# Side-chain chemistry of a minibinder against a bacterial DJ-1 family protein

This site on a bacterial DJ-1 family protein posed a mixed chemical problem. A short helix and its neighboring loops placed small nonpolar residues and aromatic rings beside charged side chains and exposed backbone. A binder had to cover the nonpolar surface without stripping water from polar groups that it could not pair. All structures and binding effects described here were computed, and none of the binders was made or assayed.

Target sequence: MKGVSSVAEKKVLMVIPTGGFRDEEYQWFRRACEARGFKVTVASTHLGVIRGLEGVAVKPDLLLDDVKYYDYDAIVFIGGEGARQYFDHEKALKLAKDAKYKVLGATGNASVILANAGVLEGKRATSPSEVAGFLVAKGADYTGRPMEIDDKLVTTDGSLSVEYFANALIELLRG

Starting binder: MSKKSARILIQLYAQSLKDYSDPKVRKKSQKLIKEFLKDHYGLTEKQVSKVSPSMFEALNRAFGELYLAYMAEVRRRQ

The predicted pose of the binder on its target:
């Protein structure tokens, strides 16, 4: 494919909580991006080793406090029980708000971060059923589909393989 | 979850098992959804008035599923 090396310049920020992120979502999303030549940066509120729900260990590359949204082509919030850390977290909400016109994604209950940041207002979005009312309260057009795409915004209810989410986000980055 | 919200959710589960295309089922389900949104999620009347028919249908399915998750949570704590 012509120009493959220049496509490798796309930069993706993955935001994960300090514990209790969904391991499979982190691992498969990162793998999918790297397989396409995208650069992945992992951000959290702690730079030491953090662990997902199933024990996968990750050492984040960057503190959330140090993230500059304009350095990235896509920003993705990974779900899991630990994502609750960010529901009212000032820096996480500001990041989502600032990234409103970037490729922006949230898996599972991480969609609440986007809702609380005000970026789902008037947008088609989905989430796990447990948090659907939070999206509605923030003005989302809640659809309840397994995955929802509105322009550059991608949300999932957590029922599909994360690979579908990753593919959607990668396609948005290409085009 | 409050006791009131839990009672509404049980009714929403029962409604979710019925035929939503039936106008009587739909009218009762929408009334219960509005009550649940206000009681559990704190939505105002203005916010509730913006819920579209398609959103009500999506919420009808979602709140039926939420009941099952809630009951699993209750059993785990016992």
């Amino acid at each position: 494919m012509k120009g493959v090396s220049s496509v490798a310049e796309k930069k993706v920020l993955m935001v994960i909580p300090t514990g209790g992120f969904r391991d499979e979502e982190y691992q498969w999303f990162r793998r999918a991006c790297e397989a396409r030549g995208f650069k992945v940066t992992v951000a959290s509120t702690h730079l030491g080793v953090i662990r997902g729900l199933e024990g996968v260990a990750v050492k984040p590359d960057l503190l959330l406090d140090d993230v500059k949204y304009y350095d990235y082509d896509a920003i993705v919030f990974i779900g899991g029980e630990g994502a609750r850390q960010y529901f009212d977290h000032e820096k996480a909400l500001k990041l989502a708000k600032d990234a409103k016109y970037k490729v922006l994604g949230a898996t599972g209950n991480a969609s609440v971060i986007l809702a609380n940041a005000g970026v789902l207002e008037g947008k088609r979005a989905t989430s796990p059923s447990e948090v659907a009312g939070f999206l509605v309260a923030k003005g989302a057009d809640y659809t309840g589909r397994p995955m929802e795409i509105d322009d550059k915004l991608v949300t999932t209810d957590g029922s599909l393989s994360v690979e579908y989410f990753a593919n959607a986000l990668i396609e948005l980055l290409r085009g | 979850m409050s006791k009131k919200s839990a009672r509404i959710l049980i009714q929403l589960y029962a409604q979710s098992l019925k035929d939503y295309s039936d106008p009587k089922v739909r009218k009762k389900s929408q009334k219960l959804i509005k009550e649940f949104l206000k009681d559990h999620y704190g939505l105002t009347e203005k916010q509730v008035s913006k819920v579209s028919p398609s959103m009500f249908e999506a919420l009808n399915r979602a709140f039926g599923e939420l009941y099952l998750a809630y009951m699993a949570e209750v059993r785990r704590r016992q």

The binder had 78 residues, so every residue below with a number above 100 belongs to the target. At the start, binder residues Y41, L43 and Q47 met the target helix, while M55, A58, L59, A62 and L66 ran along the binder's fourth helix, reaching from D141 to E130. Each round edited the parent, meaning the best design up to that point.

## The target helix at A137 and E130

In round 1, Q47W decreased predicted affinity. Q47, in the binder's third helix, had hydrogen bonded to the backbone of A137, whereas the tryptophan variant could not be placed reliably on the target. Losing that bond or making room for a bulky ring may have been responsible. The starting design remained the parent.

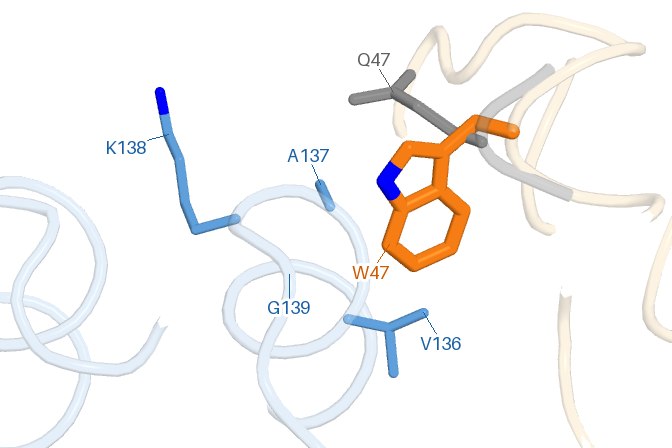
Q47W is overlaid on the parent's pose, with the old side chain in gray, the new one in orange and target residues V136, A137, K138 and G139 in blue. These views use one predicted model apiece and draw its polar contacts as dashes; a bond that most other predictions lack is treated as absent in the text.

A69K came out far ahead in the prediction in round 2 and became the parent. The alanine, in the fourth helix, had only grazed E130. Lysine formed a salt bridge with that glutamate and a hydrogen bond to S129, and elsewhere L43 gained contact with V136. A long, flexible chain ending in a positive charge apparently suited this neighboring carboxylate and hydroxyl.

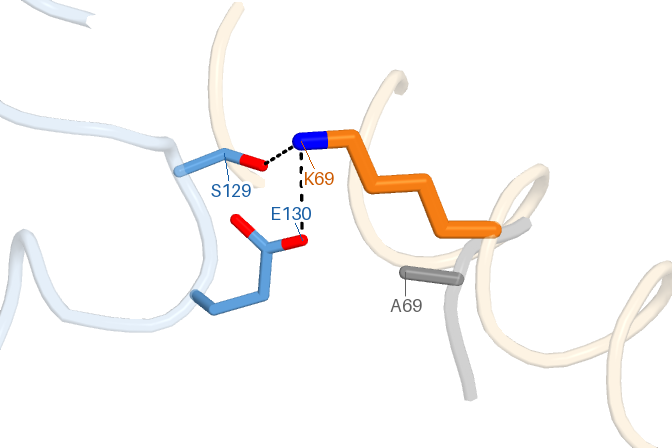
A69K is shown with target residues S129 and E130.

With K69N in round 3, predicted binding was greatly reduced. Asparagine hydrogen bonded to E130, but the salt bridge and the bond to S129 were gone. A short, neutral amide seemed a poor substitute for lysine's reach and charge.

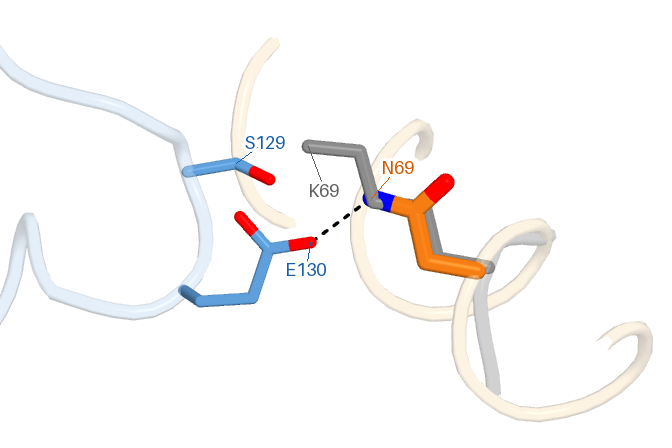
K69N appears beside target residues S129 and E130.

Round 4 tried K69G, which fell far behind in the prediction. Glycine has no side chain to extend toward S129 and E130, and it kept no consistent contact with the target. Its flexibility may also have loosened the helix. K69 stayed.

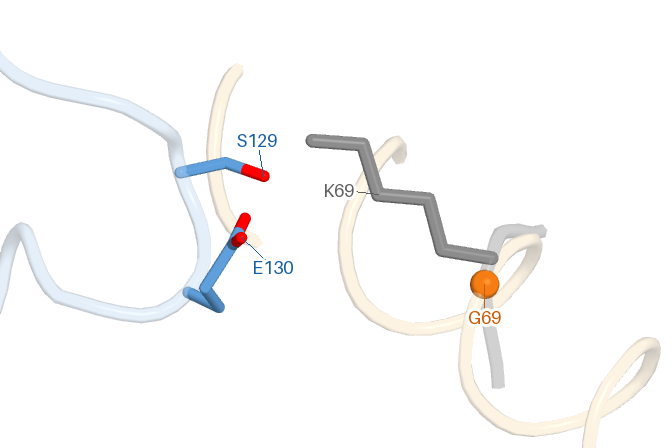
Target residues S129 and E130 are drawn with K69G.

In round 5, L43F was predicted to diminish binding sharply and was dropped. From its binder loop, phenylalanine lay against V136 and A137 just as leucine had. However, Q47 lost its bond to the A137 backbone, and M55 lost contact with V136. The larger, rigid ring probably disturbed the fit of the residues around it.

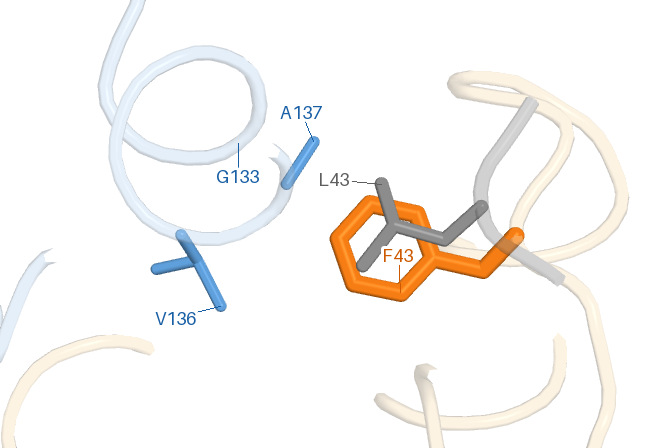
L43F is shown near target residues G133, V136 and A137.

## The D141 loop and the surface around G133

S54R increased predicted affinity in round 6 and was carried forward alongside K69. Serine, in the fourth helix, had scarcely reached D141 in the target loop, while arginine formed a salt bridge with it. The new positive charge also lay close to the target's R124, so repulsion may have offset part of the attraction.

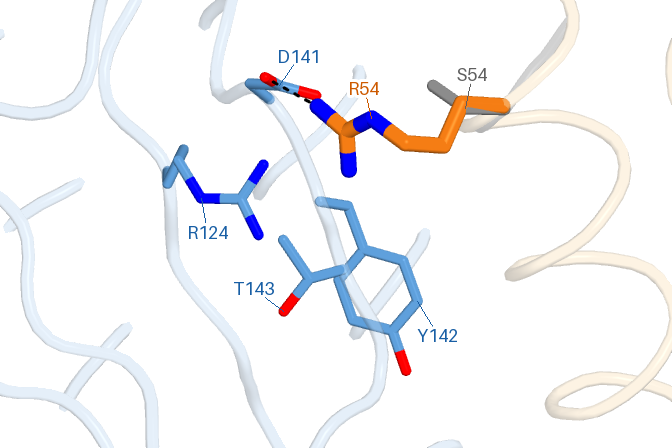
S54R is drawn with target residues R124, D141, Y142 and T143.

Predicted affinity decreased steeply with Y41E in round 7, so the tyrosine stayed. Y41, in the second helix, had rested against G133 and F134 and hydrogen bonded to the backbone of E130. The glutamate variant gave no dependable bound arrangement. A glycine leaves room for a flat ring to approach a helix closely, and a carboxylate would likely cover that surface poorly while bringing negative charge near E130.

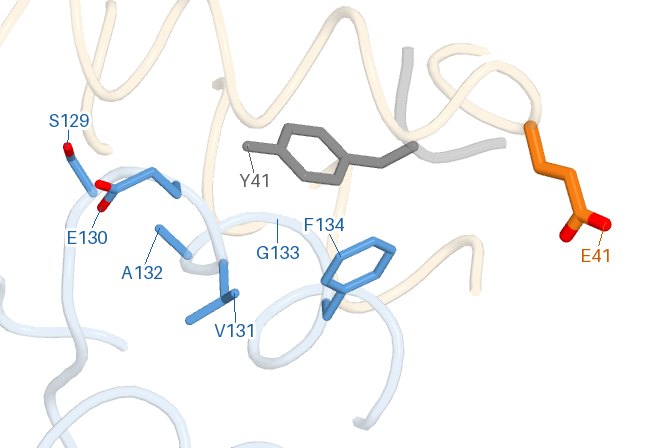
Y41E is overlaid on the parent's pose beside target residues S129 through F134.

In round 8, L66Y was predicted to boost binding, and it joined R54 and K69 in the parent. Leucine at this fourth-helix position had contacted only E130. Tyrosine lay against both S129 and E130 and made a backbone hydrogen bond to S129. The broader ring may have seated this stretch more snugly, although the contacts showed no specific role for its hydroxyl.

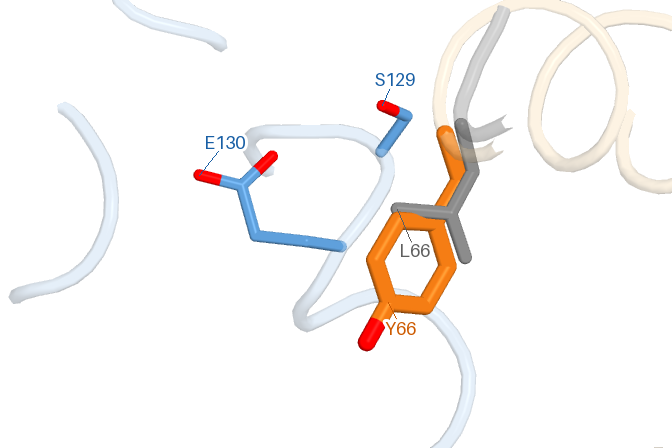
L66Y is shown next to target residues S129 and E130.

L43Q, in round 9, came out far behind in the prediction. Glutamine gained a hydrogen bond to the backbone of G133 and still touched A137, but it gave up V136. The contacts of M55 with Y142 and of K69 with E130 also suffered a loss of packing, and Y66 lost its backbone bond to S129. Together with L43F, this suggested that both the shape and the nonpolar character of leucine helped position the wider interface.

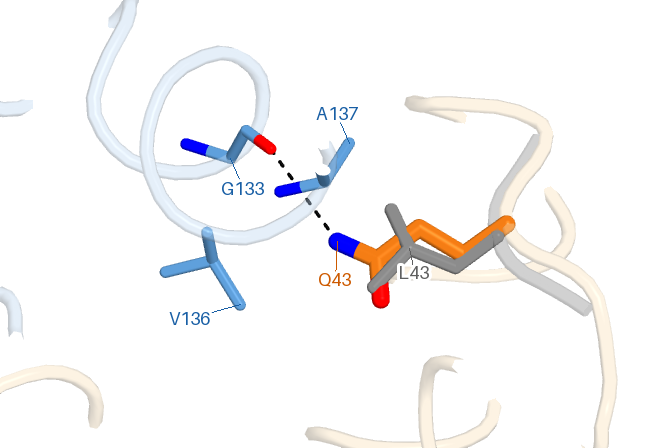
Target residues G133, V136 and A137 are drawn with L43Q.

## The polar patch at S129 and E130

Predicted binding was much reduced by Y66E in round 10. Glutamate still lay against E130 but lost both the packing and the backbone bond at S129. Setting one acidic side chain against another probably added to the cost, and Y66 was retained.

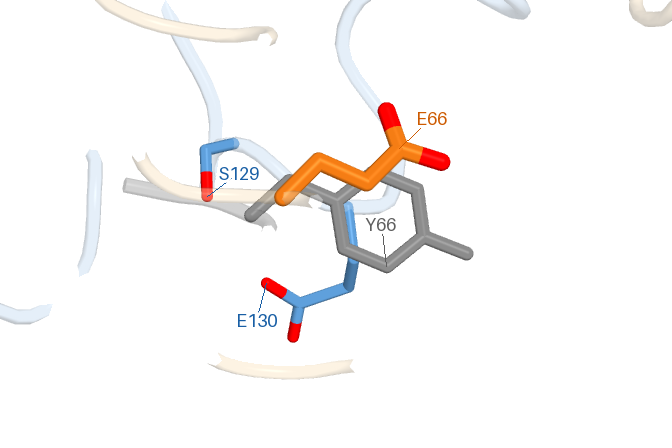
Y66E appears with target residues S129 and E130.

Round 11 introduced K69F and brought a large decrease in predicted affinity. In this parent, lysine lay along E130 as well as forming its salt bridge and its bond to S129. Phenylalanine preserved only the packing, which suggested that covering the glutamate was not enough without a polar partner for it.

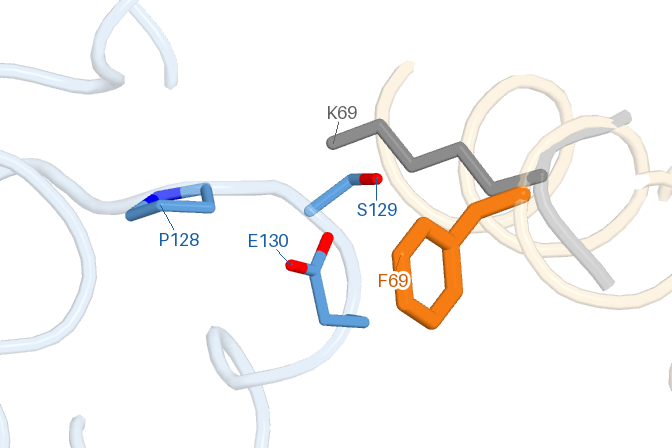
K69F is shown with target residues P128, S129 and E130.

K69L also came out behind in the prediction in round 12, leaving lysine in place. Leucine merely brushed S129 and E130, and Y66 lost its backbone bond to S129. Like every other replacement for K69, it lacked the positive charge, the likeliest common cause. The contacts did not explain why leucine cost less than the others.

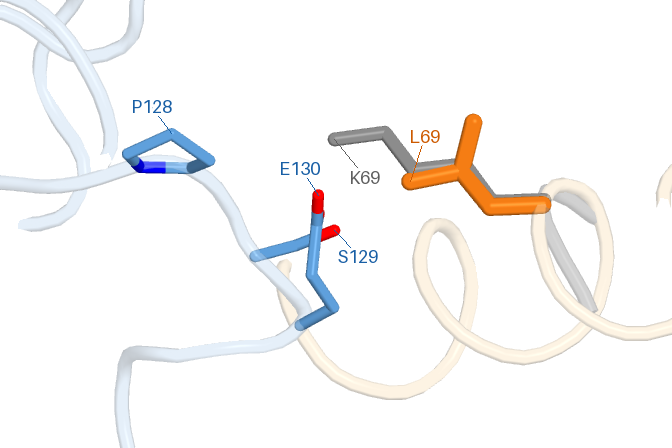
Target residues P128, S129 and E130 appear beside K69L.

In round 13, E65D left predicted binding essentially unchanged and was not adopted. E65, in the fourth helix, had made only glancing contact with S129. The shorter aspartate settled against that serine and hydrogen bonded to it. An exposed hydrogen bond competes with water, which may be why this one brought no clear benefit.

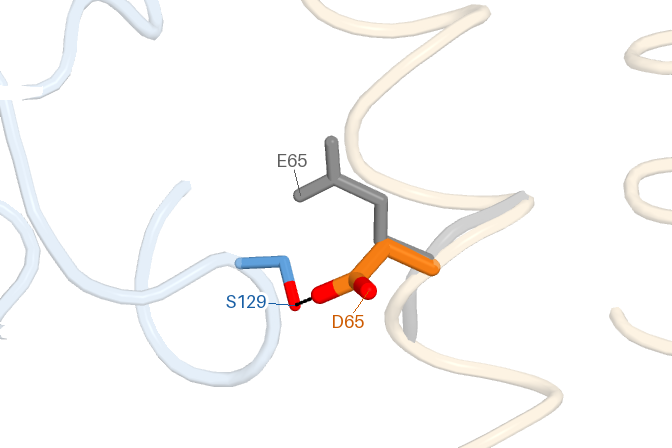
E65D is drawn with target residue S129.

E65N finished about level with the parent in the prediction in round 14. Asparagine hardly touched S129, much like glutamate, while K69 lost its bond to S129 and its packing against E130 but kept the salt bridge. This hinted that charge pairing was lysine's main contribution. E65 stayed.

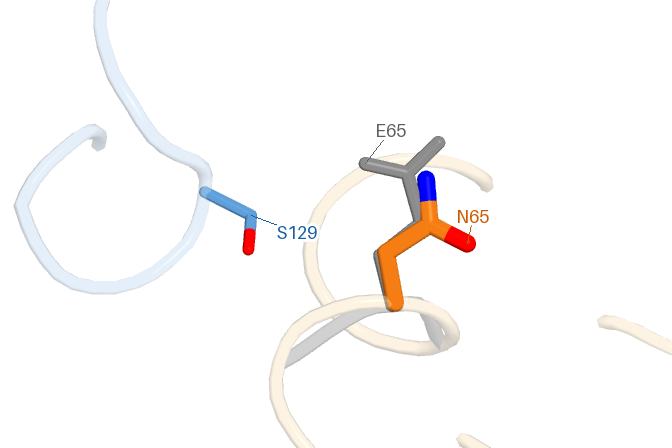
E65N is shown beside target residue S129.

## The R124 and D141 pair and the helix face

Predicted affinity stayed about the same with R54N in round 15, and the parent kept R54. Asparagine made no persistent target contact, giving up both the salt bridge to D141 and the proximity to R124. Those losses may have cancelled, but the contacts did not explain why asparagine matched arginine when serine had not. The salt bridge alone therefore could not be credited with the earlier gain.

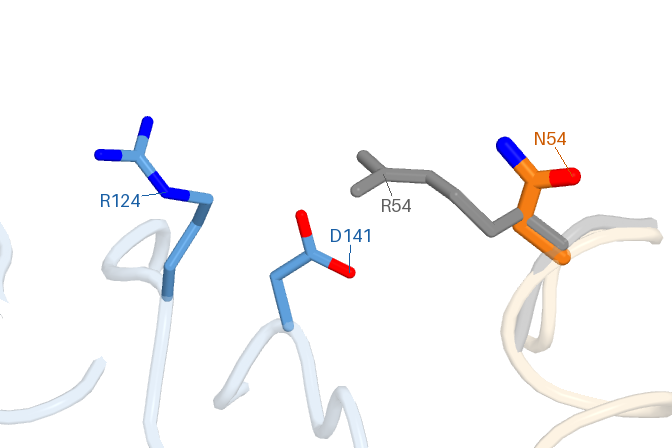
R54N appears with target residues R124 and D141.

In round 16, Y41R was predicted to diminish binding greatly. Where tyrosine had covered G133 and F134 and bonded to the E130 backbone, the arginine variant yielded no trustworthy placement. Since both charges fared badly here, loss of the aromatic fit was a likelier cause than the sign of the charge.

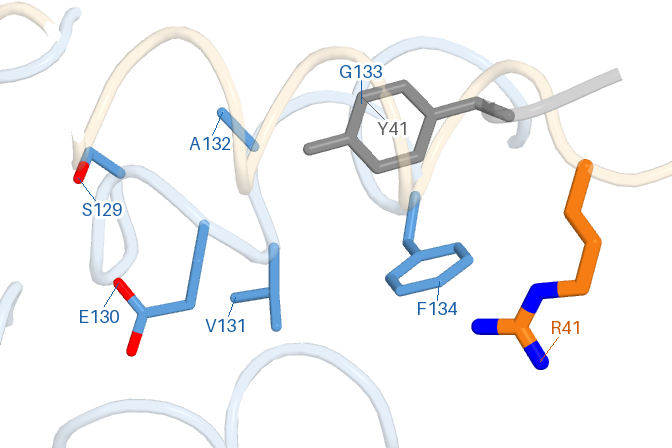
Y41R is overlaid on the parent's pose with target residues S129 through F134.

## The whole interface

The best design carried S54R+L66Y+A69K. It came out far ahead of the start in the prediction, and its interface was modelled with confidence.

Final binder: MSKKSARILIQLYAQSLKDYSDPKVRKKSQKLIKEFLKDHYGLTEKQVSKVSPRMFEALNRAFGEYYLKYMAEVRRRQ

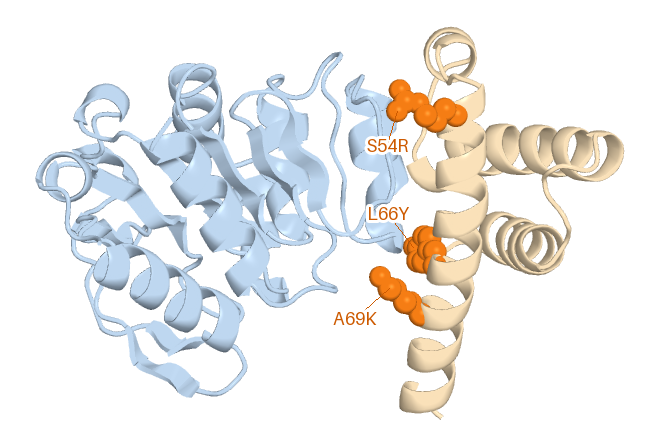
The final complex is shown with the target in pale blue, the binder in pale orange and the side chains of S54R+L66Y+A69K as orange spheres.

Against the target helix, the predictions favored tyrosine at binder position 41 over G133 and F134, leucine at 43 against V136 and A137, and glutamine at 47 bonding to the A137 backbone. At S129 and E130, they favored an aromatic tyrosine at 66 and, especially, a long, positively charged lysine at 69. M55, A58, L59 and A62 supplied nonpolar packing around Y142, although they were never varied. The edges were more tolerant: position 54 accepted arginine or asparagine, and 65 accepted glutamate, aspartate or asparagine.

The predictions disfavored either charge at 41, phenylalanine or glutamine at 43, tryptophan at 47, an acid at 66 and every uncharged residue tried at 69. An added hydrogen bond alone did not reliably improve predicted binding, so each edit was best judged together with the contacts it preserved elsewhere.